An extended β-strand poses a twofold chemical problem for a binder: its backbone amides and carbonyls need hydrogen-bond partners in register, while its hydrophobic and charged side chains each need compatible neighbours. The site considered here, on the Bacteroidales cell-shape protein CcmA, presented two such strands joined by a short polar loop.

Target sequence: MLGKKKNEDYSAKAVKVSADGLTTIAQGTIVTGTVTVEGNLRLDGTVDGNISCKGKVVIGPQGKIKGDITCDAAVLHGMLQGDIHVTEELIMKSGCIMNGDVYTCKLEIESKARFNGTCNTTEKSMPVEGKAALSGKHAQEG

Starting minibinder sequence: GLVLSFSGGEPVSFTSPEELRRILRNYRKIRIRTEDKDDQEYFVLRFRKNPKDPEKILRVYFDKDGKLKAEEQ

A model of the two together, with the target as the first chain:
Amino acid sequence: MLGKKKNEDYSAKAVKVSADGLTTIAQGTIVTGTVTVEGNLRLDGTVDGNISCKGKVVIGPQGKIKGDITCDAAVLHGMLQGDIHVTEELIMKSGCIMNGDVYTCKLEIESKARFNGTCNTTEKSMPVEGKAALSGKHAQEG
Amino acid sequence: GLVLSFSGGEPVSFTSPEELRRILRNYRKIRIRTEDKDDQEYFVLRFRKNPKDPEKILRVYFDKDGKLKAEEQ
Repeated sequence: MLGKKKNEDYSAKAVKVSADGLTTIAQGTIVTGTVTVEGNLRLDGTVDGNISCKGKVVIGPQGKIKGDITCDAAVLHGMLQGDIHVTEELIMKSGCIMNGDVYTCKLEIESKARFNGTCNTTEKSMPVEGKAALSGKHAQEG
Repeated sequence: GLVLSFSGGEPVSFTSPEELRRILRNYRKIRIRTEDKDDQEYFVLRFRKNPKDPEKILRVYFDKDGKLKAEEQ
């Protein structure tokens, strides 16, 4: 609205990255440590550490995670060794390998997926119904 | 409750597809292990309502036609 073109000049948002922006970690990339993403994440590389994502995580067939993931929704094609906390739904696609515990409201498992661990109901922690959009994103209700 | 579903074929259950989903939703924690036997992938589900209850075991798999099957043991 300040005269900026919406499509190309979301400067306020571009400066902070749009809320549904996509972060991609390409095949061959190795990250050790914590990955924090405000929007959505596509992972085709390797992460040794934890992922905290406010949006959706898609772990591609080449993606490999050793560590824990927290996100709103996830689709796993690749490999996860560790625990995953998903506010809404996790889908384990054919060919995936999941070793660890799942905390979610809904889990779908396709044929040819491999899962070894536990599936646990999350209480309605406040995804803040609202999606919290707080910056702790959960520092506030609603 | 937890909504746990398996996809990749016609729904089947050891009694009915919806009854299986309803039963599993009553459990807060389900242990799942993928096992292979004779080129058949199985999901072995272990669950109980209370720690003192006997553990229930279901073997879930997709048959050669892609249909979901479950065997209680």

All structures and binding outcomes below were computational predictions, and none was measured experimentally.

In the starting complex, the first strand of the 73-residue binder paired with the target between C105 and S111, and its second strand paired between F115 and C119. Binder L4, F6 and I32 lay against the target's hydrophobic L107, I109 and F115, while the third and fourth strands faced the target's S111–A113 loop. Each round modified the best design so far, called the reference, and its substitutions were carried forward only if predicted binding improved.

Round 1 introduced R28K in a binder loop, where the arginine shared a backbone hydrogen bond with target T121. Predicted binding was essentially unchanged, and R28 stayed. The lysine kept that bond and also rested against T121, suggesting that either long, basic side chain was acceptable here.

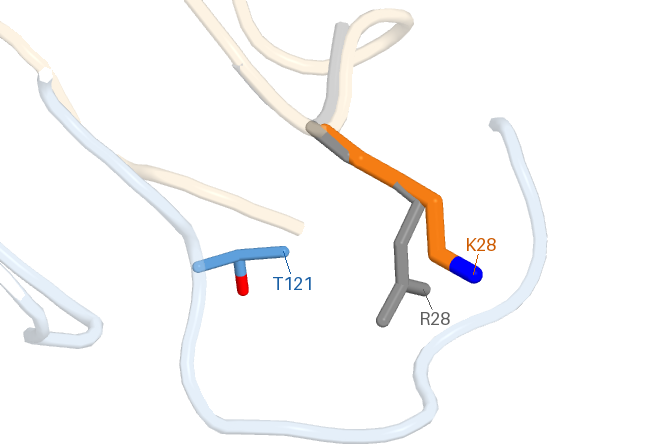
R28K near target T121, with the old binder overlaid on the new pose, the old side chain in gray, the new one in orange and the target in blue. Throughout, dashed lines are the polar contacts of just the one model drawn; a bond that most other predictions lack is treated as absent in the text.

Round 2 combined R33Q in the second strand with E41H in the third. R33 had only grazed target F115 and N116, whereas E41 touched target K112 and hydrogen-bonded to its backbone. The variant outperformed the reference in silico and replaced it. Q33 remained peripheral, but H41 contacted target K112 and R114 and bonded to the A113 backbone, and binder F43 gained contact with S111. The imidazole may have fitted the loop better, although neither substitution was tested alone.

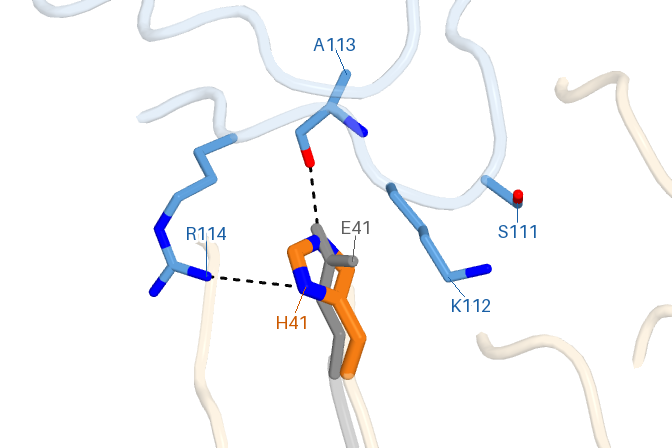
E41H with target S111, K112, A113 and R114.

Round 3 paired F43H with L68Q. F43, in the third strand, had lain against target I109, S111 and A113, while L68, in the fifth, had no persistent target contact. Predicted affinity was about the same, and neither substitution was kept. H43 exchanged that packing for a hydrogen bond to the S111 backbone, and Q68 stayed off the interface, hinting that the phenylalanine was replaceable.

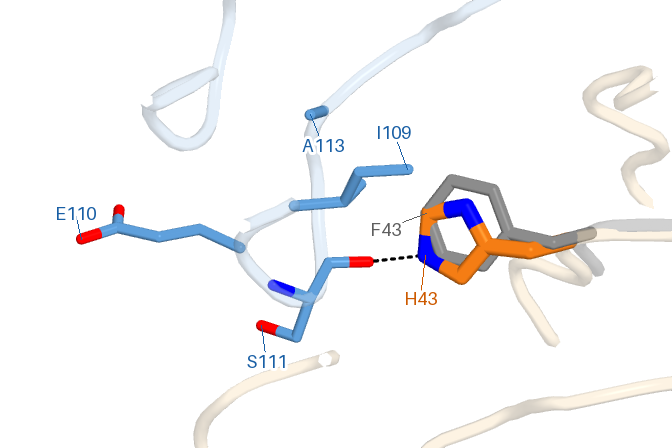
F43H with target I109, E110, S111 and A113.

Round 4 made K29R and T34V in the second strand. K29 had touched target T118, while T34 lay against R114 and hydrogen-bonded to F115 and N116. Predicted binding was weaker. R29 still touched T118, but V34, although it contacted F115, lost both hydrogen bonds to that residue's backbone. Valine resembles threonine in shape but lacks its hydroxyl, which was a plausible cause, though K29R could have contributed.

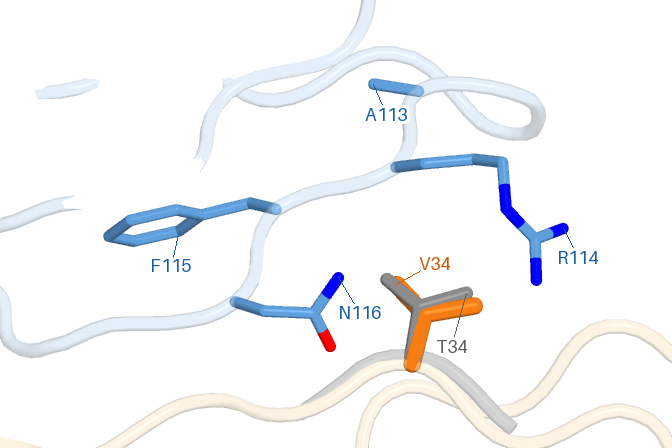
T34V with target A113 to N116, the old binder overlaid on the new pose.

Round 5 tested S7D with F43Y. S7, in the first strand, had hydrogen-bonded to target E108 and paired with the I109 and S111 backbone, and F43 touched I109, S111 and A113. The pair lowered predicted affinity. D7 placed a carboxylate near target E108 and E110 and lost the S111 pairing, while Y43 gained bonds to the E110 and A113 backbone. Charge repulsion seemed the likelier explanation, but the two effects were not separated.

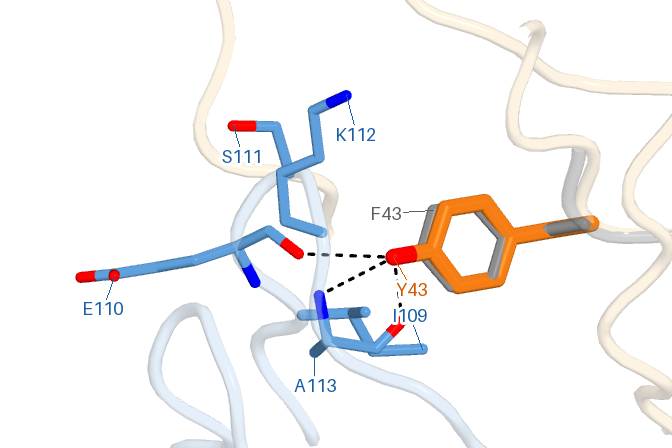
F43Y with target residues I109 to A113.

In round 6, S7Y replaced the same E108-bonded serine, and I30T replaced a second-strand isoleucine whose backbone paired with target C119. This design underperformed in silico. T30 kept its pairing, but the binder shifted: Y7 merely brushed target K124, and binder L2 left T104, C119 and T121 for I109. The bulky tyrosine may have upset the first strand's register, although I30T could not be excluded as a cause.

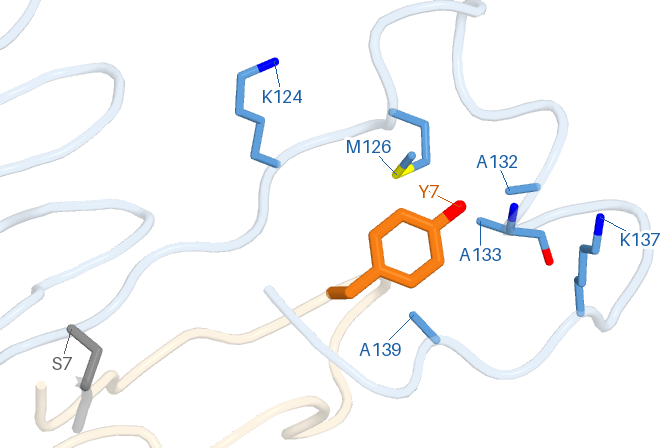
S7Y with target residues including K124 and M126, the old binder overlaid on the new pose.

Round 7 combined V3T and H41Y. V3, in the first strand, had paired with target C105 and L107 and touched K106, while H41 contacted K112 and R114 and bonded to the A113 backbone. Predicted binding was greatly reduced. T3 preserved the valine's contacts, and Y41 kept its packing but bonded to R114 instead of A113. Losing that backbone bond may have mattered, but such modest differences did not explain the size of the decline.

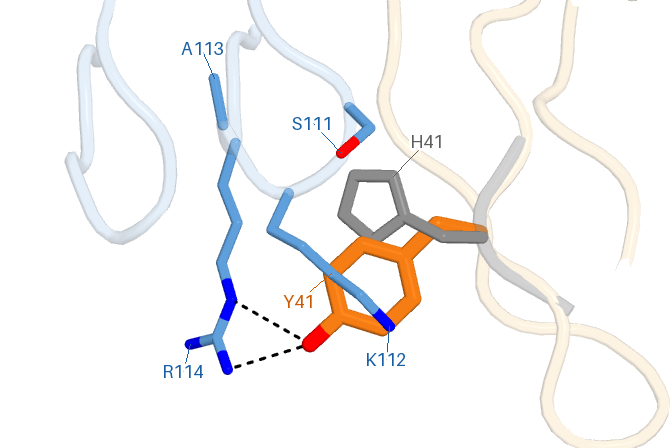
H41Y with target S111 to R114, the old binder overlaid on the new pose.

Round 8 introduced P17F in the first helix, where proline made no lasting target contact, and F62E in the fourth strand, where phenylalanine touched target S111. Predicted binding was stronger, and the variant became the reference. E62 kept the S111 contact and added a hydrogen bond, F17 remained off the interface, and binder S7 lost its packing against E108. A carboxylate probably suited this polar, lysine-bearing loop better than a phenyl ring, though P17F might have helped through the binder's fold.

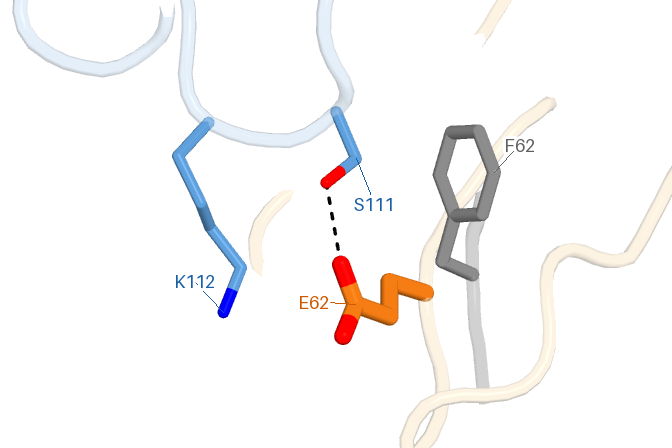
F62E with target S111 and K112.

Round 9 made the single substitution F43S, replacing the ring that lay against target I109, S111 and A113. Predicted affinity was higher, and S43 was carried forward. The serine only skimmed A113, while binder S7 regained its packing against E108. Direct contacts at position 43 did not explain the gain; a smaller residue may have let neighbouring groups settle around the target loop.

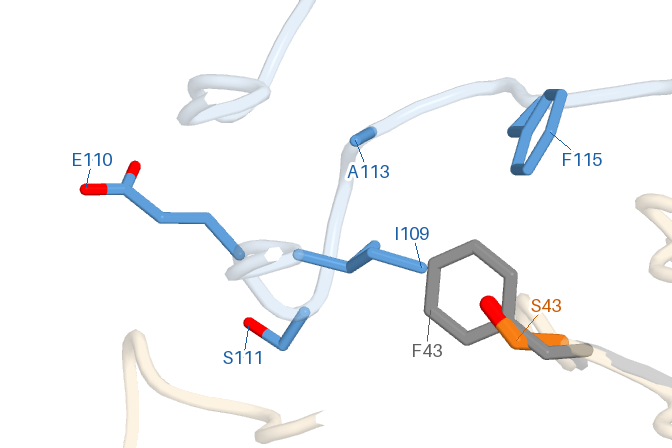
F43S with target I109, E110, S111, A113 and F115.

Round 10 altered the first strand with S5I and F6K. S5 had paired with the backbone of target L107 and I109, and F6 rested on I109. Predicted binding was much weaker, and no reliable bound arrangement emerged. Placing a charge against the hydrophobic I109 was a plausible cause, but the two substitutions could not be disentangled.

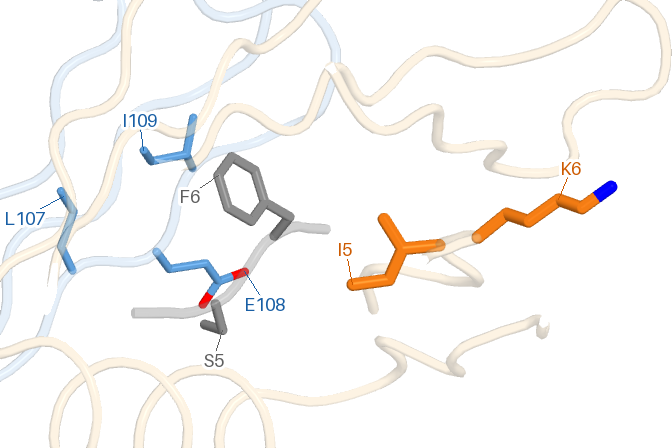
S5I and F6K with target L107, E108 and I109, the variant overlaid on the earlier design's pose.

Round 11 made V3I and L4F in the same strand. V3 had paired with target C105 and L107, and L4 nestled against L107 and I109. The variant underperformed the reference in silico. Neither new residue held a target contact, and the binder reoriented, bringing its F17, E18 and R21 to target I109, K106 and T121, respectively. The larger side chains may not have fitted the original strand pairing.

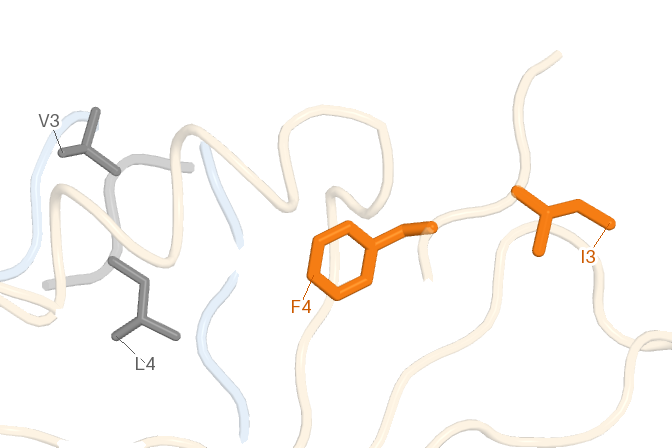
V3I and L4F, the old binder overlaid on the new pose, with no target residue near enough to draw.

Round 12 introduced two amides, S7N and E62Q. S7 had bonded to target E108, I109 and S111, while E62 bonded to S111 and, in this reference, formed a salt bridge with K112. Predicted affinity was far lower. N7 made no sustained contact, Q62 kept S111 but lost the salt bridge, and binder L2 and R28 no longer packed against T121. Either the lost strand pairing or the lost charge could have been responsible.

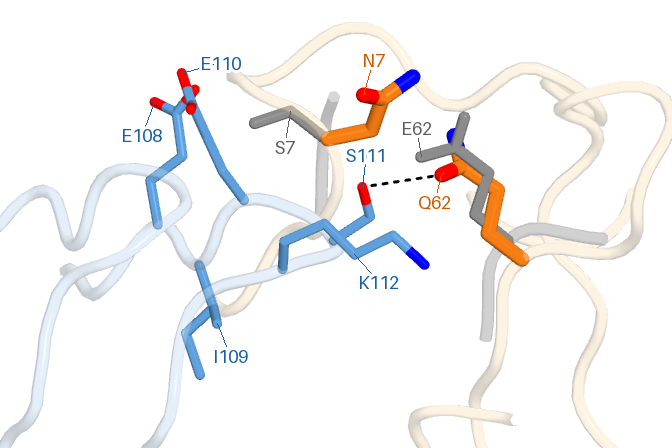
S7N and E62Q with target residues E108 to K112.

Round 13 coupled K29Y, at the lysine touching target T118, with E62N, at the glutamate engaging S111 and K112. Predicted binding was sharply reduced. The binder could not be placed with any certainty, so new contacts were not assigned. Asparagine is shorter than glutamate and cannot form a salt bridge, which may have contributed alongside the tyrosine.

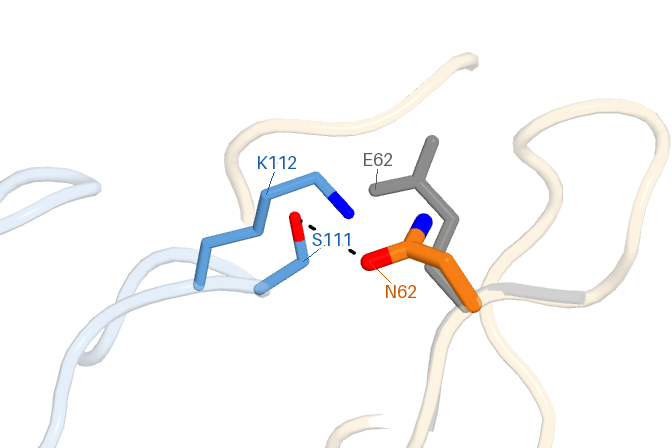
E62N with target S111 and K112.

Round 14 restored two starting residues through Q33R and E62F. Q33 had sat at the fringe of target F115 and N116, while E62 engaged S111 and K112. The design underperformed by a wide margin in silico. R33 was equally peripheral, F62 touched S111 without either polar interaction, and binder H41 lost a hydrogen bond it had acquired with target R114. Together with the other substitutions at position 62, this pointed to a preference for glutamate, although none isolated it.

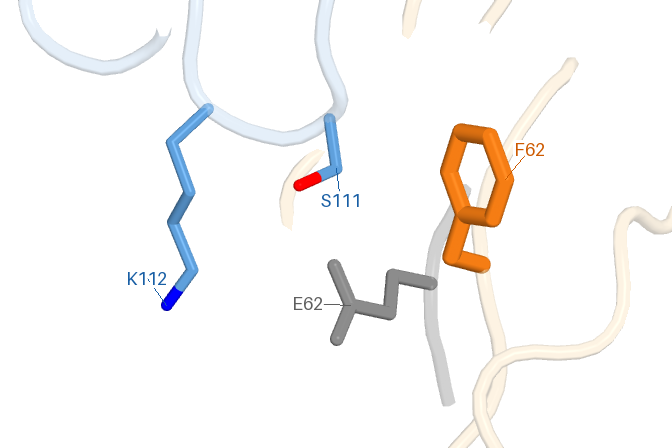
E62F with target S111 and K112.

Round 15 tested D36G alone, at a second-strand aspartate that formed a salt bridge with target R114. Predicted binding was far weaker. G36 made no stable contact, and the binder also lost its H41 bond to R114 and its E62 salt bridge to K112. The aspartate probably helped organize this polar network, and glycine's flexibility may also have loosened the strand.

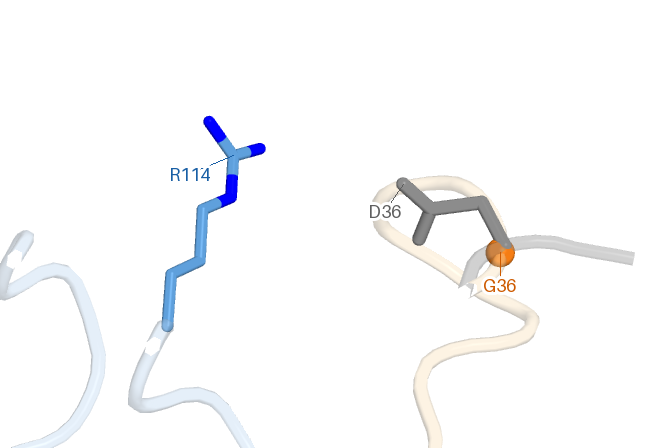
D36G with target R114.

Round 16 made R28T, where the reference's arginine both paired with the backbone of target T121 and lay against that residue. The substitution lowered predicted affinity. T28 retained both interactions, so the contacts offered no explanation. Since lysine had been tolerated earlier, side-chain length or positive charge may have mattered.

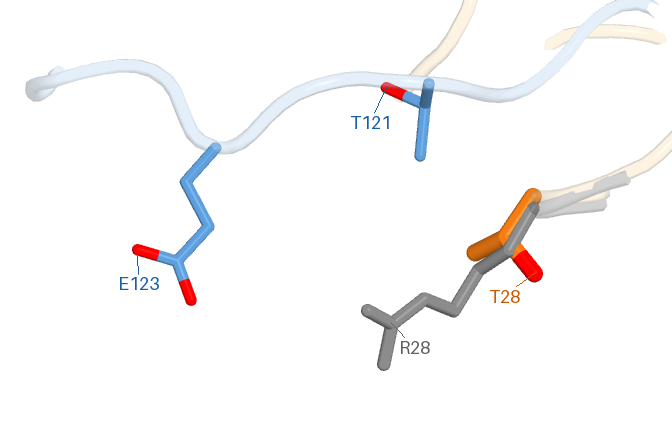
R28T with target T121 and E123.

Round 17 introduced T34E at the threonine that touched target R114 and hydrogen-bonded to F115 and N116. Predicted binding was greatly reduced, and no dependable complex was obtained. Despite the nearby positive charge of R114, glutamate presumably could not replace a short, hydroxyl-bearing side chain close to the target backbone, a reading also consistent with the valine variant.

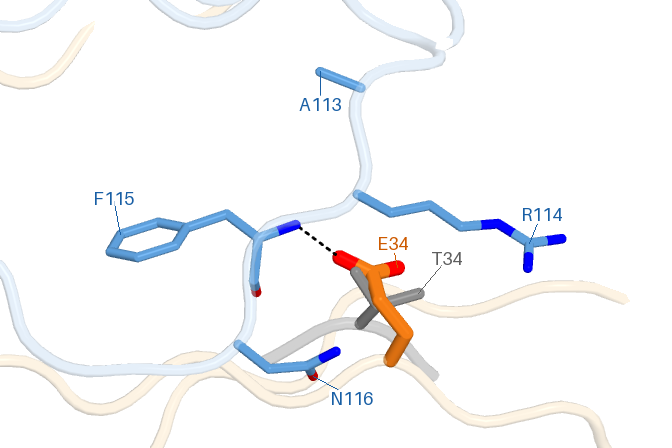
T34E with target A113, R114, F115 and N116.

The best design overall was the one from round 9, carrying P17F, R33Q, E41H, F43S and F62E. Its predicted binding was far stronger than that of the starting design, and its interface was modelled with confidence.

Final sequence: GLVLSFSGGEPVSFTSFEELRRILRNYRKIRIQTEDKDDQHYSVLRFRKNPKDPEKILRVYEDKDGKLKAEEQ

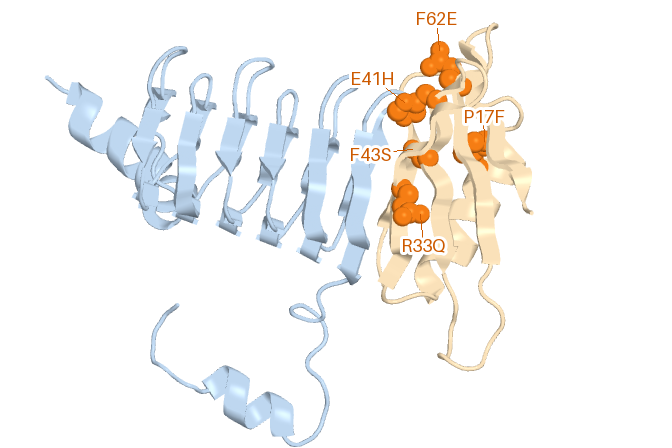
The whole final complex, with the target in pale blue, the binder in pale orange and side chains that differ from the start as orange spheres.

Overall, the predictions favored a binder that paired with both target strands, through the backbone of residues 3, 5 and 7 on one side and 28, 30, 32 and 34 on the other. Hydrophobic L2, L4, F6 and I32 covered target C119, L107, I109 and F115, and small hydroxyl-bearing residues suited binder positions 7 and 34. Around the target's S111–R114 segment, the preferred binder surface was polar: aspartate at 36 for R114, a small serine at 43 and, on evidence from paired substitutions only, histidine at 41 and glutamate at 62 for S111 and K112. A long basic residue was preferred at 28. Single substitutions argued against glycine at 36, glutamate at 34 and threonine at 28, while paired ones cautioned against adding bulk or charge to the first strand or removing the negative charge at 62.